# Tuning a minibinder against a GNAT family acetyltransferase

The target was an acetyltransferase (GNAT) family protein from Eubacteriales, possibly a single domain of it.

Target sequence: MIRELRIEDKALFISMVKDFYESEAVLHNIPIENTINTFNEINSSSPYIKGYLMEDQGEAAGYGLVSFTYSNEANGLVVLIEELYIRENFRGLGFGGKFIDFIIMEFSSQAKRFRLELSKKNKSAEKLYLRKGFIPLEYNQMIYDL

Starting minibinder, 82 residues: MSIIELAREILANAEIIDDDDAVIDDDFTITDDDNLAINVEELLNGAIRIRARYRDDGEIRYYYIIIYRDGRVFVFRARRRR

In silico complex, binder last:
């Protein structure tokens, strides 16, 4: 089952995000303050971000975060799959694919494009997205931190 | 060429990518007179996804085939959902 994060999920979300950022799927860890701020944003009826919990038989299997932007190139709303984390005990059971299917179906009437970022090292996630019909986007990304 | 004949040609010729996370339900709806069963889905972006069960020398193997609108093809080895 996949559901939106609720206010009572705070401790669980913080724990899973910590595990995600300690994994090989990400380039560096983050301060806990980032996660707290993100949780508060999710639970504030944000137009920018939504968070989801994946459950199996009452146990948390993982979480997903999506964000939203508008693209002239795509002619509309773009849904970005920001984070997708499956707990170790739930890997290899198809939860990642179920989350992607859920997000595509949930936003298919609104969105014109689904987009994500992958570390070049994350071959497992790359295979998942390819078999779900994603293709590489040929732009580079650049940042300017304030 | 029928879609199942195309799937057979793809499986015979494409590089197979191993994918420990690829899982398939055993709900195939199209079969040939031989050893291939498939399920075909058009994805919302127009790509064609074929889930396949192939019997060869008594062994059963499972595959995802993704055919993109631009003609690119990927084939992943999968396992049956337990």
């Amino acid at each position: 089952m996949i559901r939106e994060l609720r206010i009572e999920d705070k401790a669980l979300f913080i724990s899973m995000v910590k595990d995600f950022y300690e994994s090989e799927a990400v380039l560096h860890n983050i301060p806990i303050e980032n996660t707290i701020n993100t949780f508060n944003e999710i639970n504030s009826s944000s137009p920018y971000i939504k968070g989801y919990l994946m459950e199996d038989q009452g146990e948390a299997a993982g979480y997903g975060l999506v964000s939203f932007t508008y693209s002239n190139e795509a002619n509309g709303l773009v849904v970005l799959i920001e984070e997708l984390y499956i707990r170790e005990n739930f890997r290899g059971l198809g939860f990642g694919g179920k989350f992607i299917d859920f997000i595509i179906m949930e936003f298919s009437s609104q969105a014109k494009r689904f987009r994500l970022e992958l570390s070049k090292k994350n071959k497992s996630a790359e295979k998942l997205y390819l078999r779900k019909g994603f293709i590489p986007l040929e732009y580079n990304q650049m940042i300017y931190d304030l | 060429m029928s879609i199942i004949e195309l799937a057979r040609e793809i499986l015979a010729n494409a590089e197979i990518i191993d994918d420990d996370d690829a899982v398939i339900d055993d709900d195939f709806t199209i079969t040939d007179d031989d050893n291939l069963a498939i399920n075909v889905e058009e994805l919302l972006n127009g790509a064609i996804r074929i889930r396949a069960r192939y019997r060869d020398d008594g062994e059963i193997r499972y595959y995802y085939i993704i055919i993109y609108r631009d003609g690119r093809v990927f084939v992943f080895r999968a396992r049956r959902r337990r």

The target site comprised a glycine-rich loop and helix from Gly92 to Lys98, the helical residues Ile104 and Ser108, and a helix and loop from Ser124 to Ile135. All structures and binding outcomes here were computed, and none was measured.

Each round altered the current lead, the best design up to that point. Substitutions always refer to the binder. The starting design could not be placed on the target with confidence.

## Round 1: p.Glu59Asp

Binder Glu59, in strand 4, had no reliable contacts when it was shortened to aspartate. The variant ranked about the same and was not kept. Its placement remained uncertain.

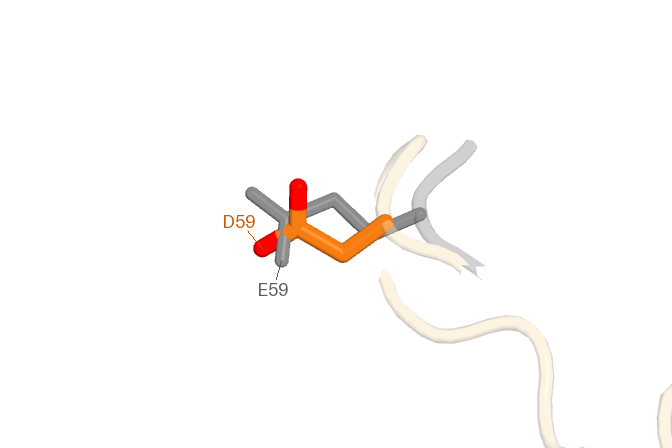
Close-up of p.Glu59Asp, with the old side chain gray and the new one orange; target residues, blue in these views, are too distant to appear. Only one of the repeated predictions is pictured each time, with dashes for its possible hydrogen bonds; the text counts only contacts that most of the models share.

## Round 2: p.Arg49Gln

Binder Arg49, in strand 3, likewise had no assignable partner. Glutamine was predicted to strengthen binding, and the variant became the current lead. Gln49 hydrogen-bonded to the backbone of target Arg131. Removing a positive charge near target Arg131 and Lys132 may also have eased repulsion.

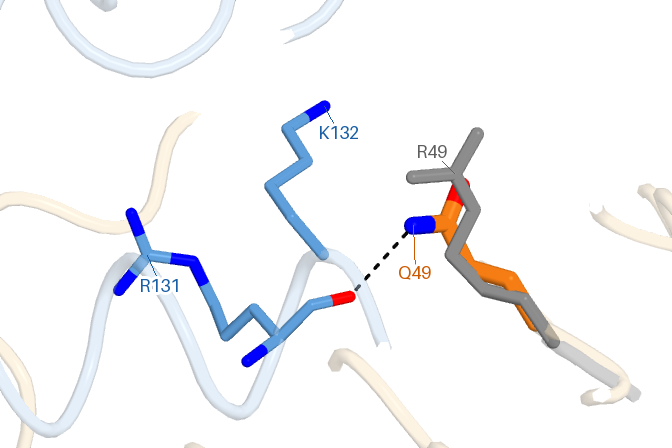
p.Arg49Gln beside target Arg131 and Lys132.

## Round 3: p.Ala22Gln + p.Phe74Val

The binder's loop residue Ala22 rested against target Arg131, while Phe74, in strand 5, grazed target Leu130. The double variant ranked far lower and was discarded. It had no dependable pose. Glutamine may have crowded Arg131, but the two substitutions could not be judged separately.

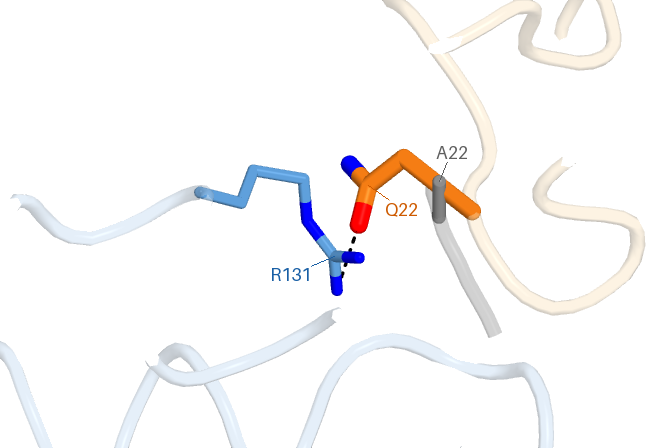
p.Ala22Gln beside target Arg131.

## Round 4: p.Val23Asp

Val23, in the same binder loop, packed against target Leu93 and Gly94. Aspartate made a poorer predicted binder and was rejected. Asp23 found no lasting partner, probably because a carboxylate suits a leucine surface badly. Binder Arg72 gained packing on target Ile135, but binder Asp21, Ile66 and Arg81 lost contacts with target Arg131, Gly133 and Leu93, respectively.

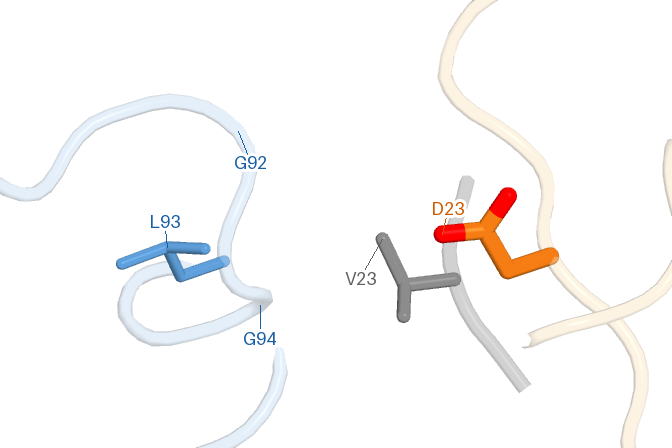
p.Val23Asp beside target Gly92, Leu93 and Gly94.

## Round 5: p.Asp19Glu

The binder's loop residue Asp19 lay against target Lys127 and formed a salt bridge with Arg131. Glutamate was predicted to strengthen binding greatly, giving a new current lead.

Glu19 kept both interactions and also reached target Leu128. Binder Asp21 gained packing on target Gly94 and hydrogen bonds to the Gly94 and Gly96 backbone. The extra methylene probably let the loop settle toward these glycines while preserving the salt bridge. The gain came despite the loss of binder Gln49's hydrogen bond and Ile66's packing on target Gly133.

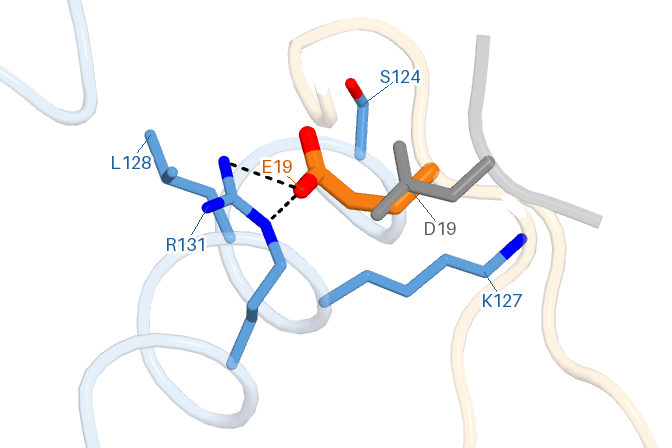
p.Asp19Glu beside target Ser124, Lys127, Leu128 and Arg131.

## Round 6: p.Phe74Tyr

Binder Phe74 now had no persistent target contact. Adding a hydroxyl left the ranking essentially unchanged, and phenylalanine stayed. Tyr74 did pack on target Leu130, but that contact apparently added little.

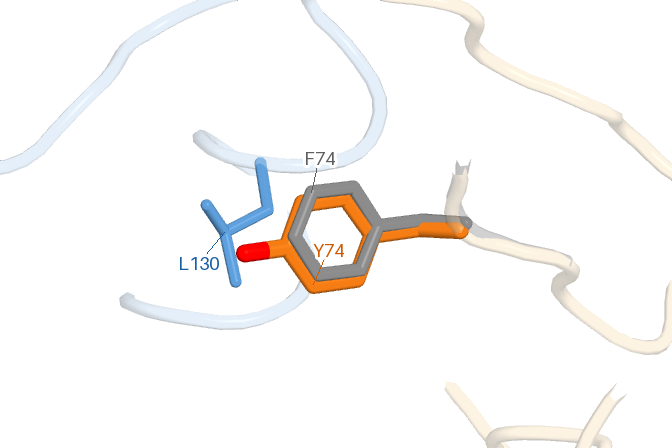
p.Phe74Tyr beside target Leu130.

## Round 7: p.Asp18Tyr + p.Ala22Asp

In the binder loop, Asp18 hydrogen-bonded through its backbone to target Lys127, and Ala22 packed on target Arg131. By the model, the variant was much less likely to bind, and it was dropped. No reliable pose emerged. Either enlarged side chain could have disturbed the loop's fit.

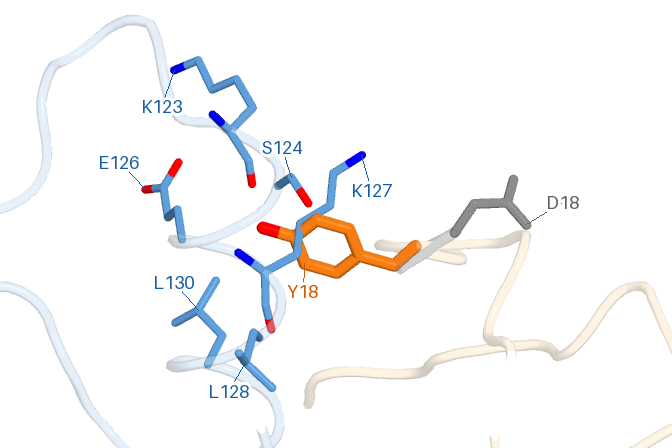
Superimposed designs showing p.Asp18Tyr with target Lys123, Ser124, Glu126, Lys127, Leu128 and Leu130.

## Round 8: p.Asp18Leu

Binder Asp18, with its backbone bond to target Lys127, was next replaced alone. The leucine variant ranked far lower and was set aside. It could not be placed confidently. A backbone contact does not explain this sensitivity; the aspartate may have supported the loop's shape or complemented nearby positive charge.

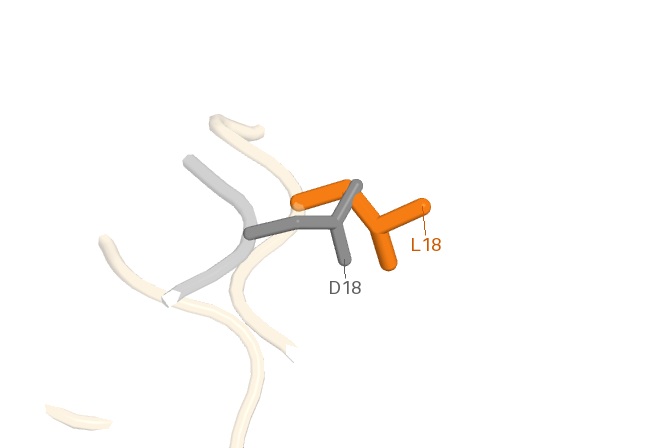
p.Asp18Leu, with no target residue near enough to draw.

## Round 9: p.Ile30Leu + p.Ala47Val

Neither binder Ile30, in strand 1, nor Ala47, in strand 3, touched the target consistently. Together the substitutions gave a better predicted binder, and both entered the current lead. Val47 packed on target Gly133, whereas Leu30 gained no steady contact. Valine suits strands and could cover the backbone that glycine leaves exposed, although its contribution was not isolated.

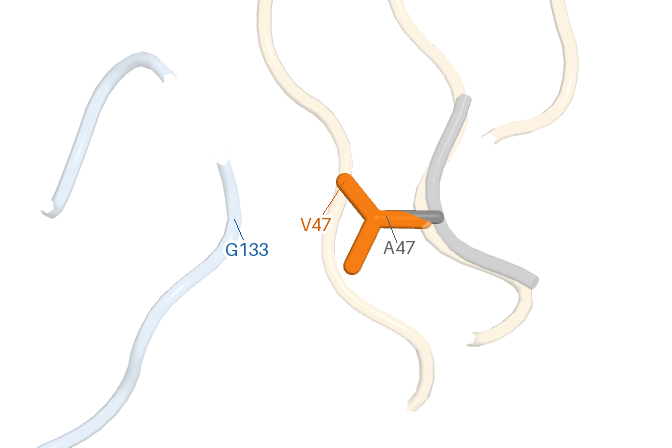
p.Ala47Val beside target Gly133.

## Round 10: p.Gln49Glu + p.Phe74Tyr

Binder Gln49 only brushed target Arg131, and Phe74 still lacked a steady partner. Predicted binding scarcely moved, so neither substitution was retained. Tyr74 again met target Leu130. Glu49 just skimmed target Arg131 and Lys132, perhaps too loosely to profit from their opposite charge.

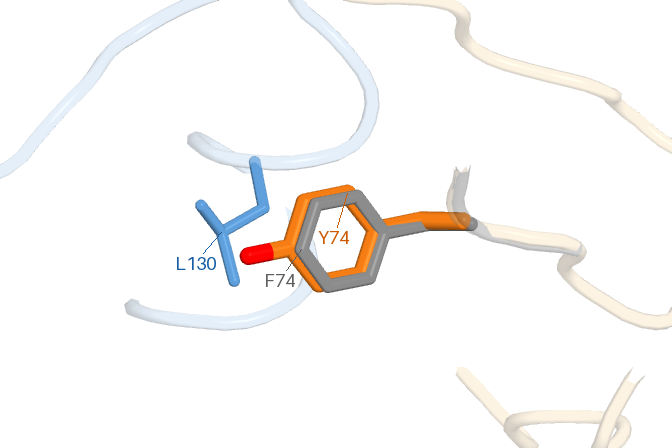
p.Phe74Tyr beside target Leu130.

## Round 11: p.Thr31Val + p.Gln49Glu

Binder Thr31, in strand 1, had no regular target contact, and Gln49 lay at the fringe of target Arg131. This pair ranked level with the current lead, which stood. Neither Val31 nor Glu49 engaged the target steadily, consistent with peripheral roles.

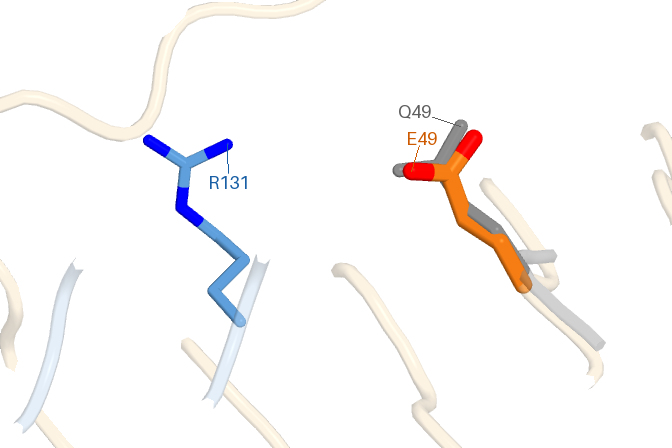
p.Gln49Glu beside target Arg131.

## Round 12: p.Phe76Tyr

Binder Phe76, in strand 5, packed against target Lys127, Leu130 and Arg131. Tyrosine was predicted to weaken binding sharply and was rejected. The binder adopted a different pose, with Tyr76 hydrogen-bonding to target Glu33 and packing on Glu33 and Ile36. The original niche, probably lined by the hydrocarbon parts of those three side chains, seemed unable to accommodate a hydroxyl.

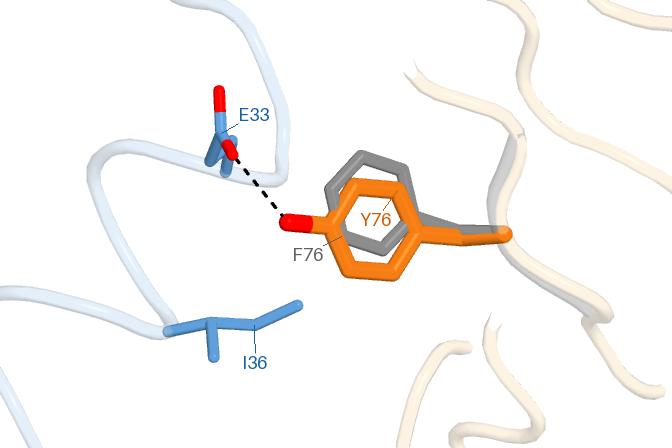
Superimposed designs showing p.Phe76Tyr with target Glu33 and Ile36.

## Round 13: p.Glu19Asp + p.Val23Asp

Binder Glu19 packed on target Lys127 and Leu128 and paired with Arg131, while Val23 rested on target Leu93. The variant was a far poorer predicted binder and was not kept.

Asp19 retained the salt bridge and Lys127 packing but lost Leu128, and Asp23 only grazed target Gly92 to Gly94. Binder Gln49 regained its hydrogen bond, but Asp21 lost its packing on target Gly94 and its bonds to the Gly94 and Phe95 backbone. Rounds 4 and 5 suggest that both substitutions contributed.

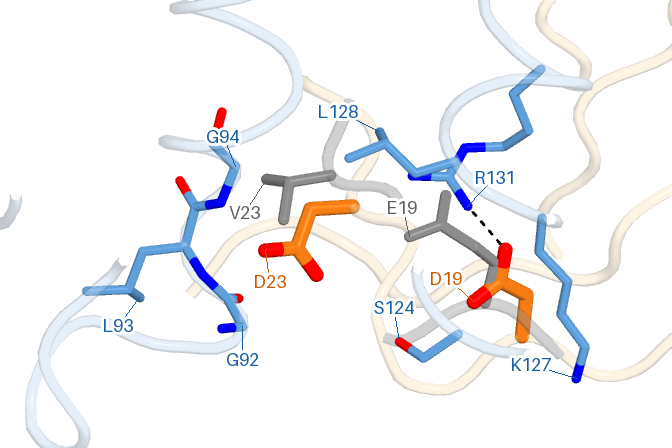
p.Glu19Asp + p.Val23Asp beside target Gly92, Leu93, Gly94, Ser124, Lys127, Leu128 and Arg131.

## Round 14: p.Asp20Leu

The binder's loop residue Asp20 made only glancing contact with target Gly92 and Ser124. With leucine the design ranked far lower and was discarded. Its pose became uncertain. Such light contacts do not account for the drop; a role in loop shape or charge is possible.

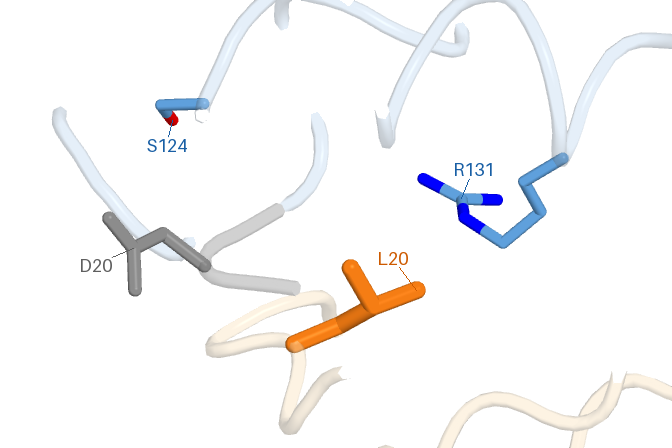
Superimposed designs showing p.Asp20Leu with target Ser124 and Arg131.

## Round 15: p.Phe74Tyr

Binder Phe74, still without a stable partner, was replaced alone in the current lead. The model found binding about equally likely, and the lead was unchanged. Tyr74 once more packed on target Leu130, suggesting a position that tolerates either ring.

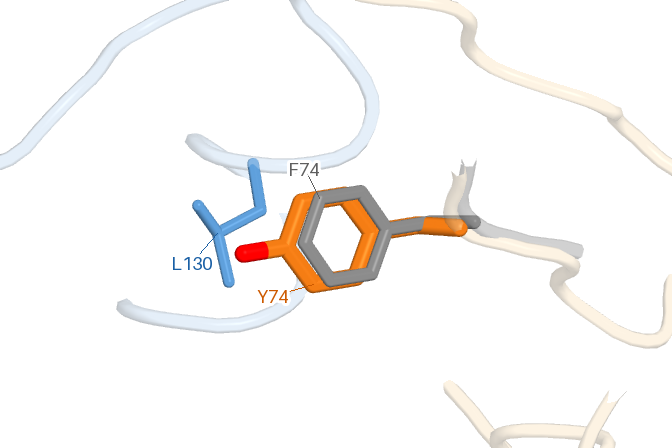
p.Phe74Tyr beside target Leu130.

## Round 16: p.Ala22Leu + p.Arg79Lys

Binder Ala22 packed on target Arg131, and the loop residue Arg79 hydrogen-bonded to the backbone of target Gly92. The pair was predicted to weaken binding severely and was dropped. No trustworthy pose remained. Leucine may have been too bulky, or lysine unable to reproduce arginine's hydrogen bonding; the round could not distinguish these explanations.

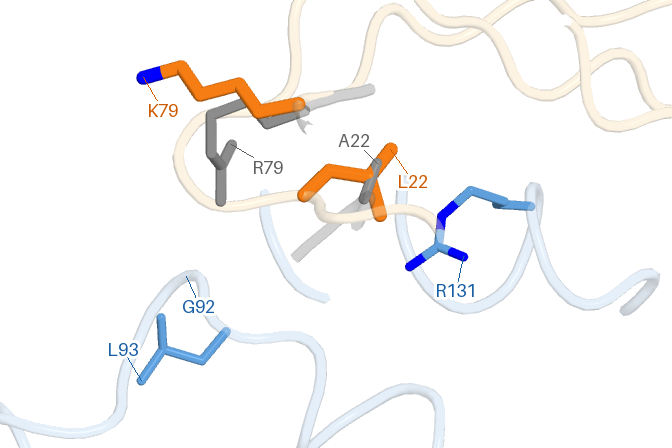
Superimposed designs showing p.Ala22Leu + p.Arg79Lys with target Gly92, Leu93 and Arg131.

## The final design

The best design, from round 9, carried p.Asp19Glu + p.Ile30Leu + p.Ala47Val + p.Arg49Gln. It ranked far above the start and had a confidently predicted interface.

Final sequence: MSIIELAREILANAEIIDEDDAVIDDDFTLTDDDNLAINVEELLNGVIQIRARYRDDGEIRYYYIIIYRDGRVFVFRARRRR

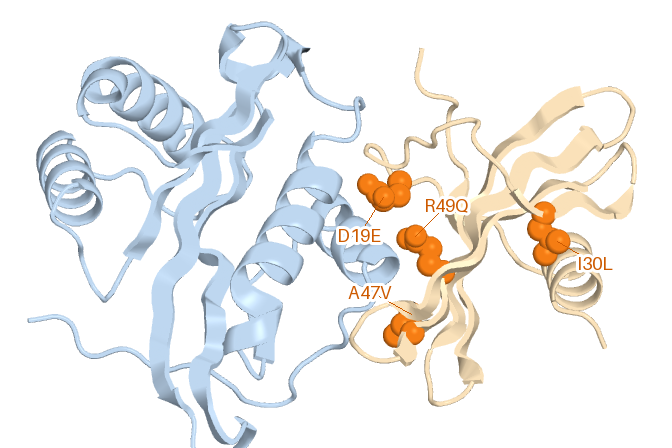
The final complex, with the target pale blue, the binder pale orange and the substituted side chains as orange spheres.

## What this target wants from a binder

The predictions favor an acidic binder loop spanning the two main target segments. Glutamate at binder position 19 reaches target Lys127 and Leu128 while pairing with Arg131. Binder Asp21 hydrogen-bonds to the target backbone from Gly94 to Gly97. Aspartate is preferred over leucine at 18 and 20, and nonpolar valine over aspartate at 23, against target Leu93.

Target Arg131 is the main packing partner, contacted by binder Ala22, Tyr64, Ile66 and Phe76. The predictions favor phenylalanine at 76, without a hydroxyl. Alanine is the safest choice at 22, although larger residues were tried only alongside other substitutions.

At the edges, binder Val47 covers target Gly133, and Asn45, Tyr68, Arg79 and Arg81 hydrogen-bond to the target backbone, with Tyr68 also packing from Gly133 to Ile135. None of these was tested alone. Position 49 does better with glutamine than with arginine and appears to tolerate glutamate, while 74 accepts phenylalanine or tyrosine. The changes to avoid, by these predictions, are shortening Glu19, trading the loop's aspartates for bulky hydrophobic residues, placing an acid against target Leu93 and adding a hydroxyl to Phe76.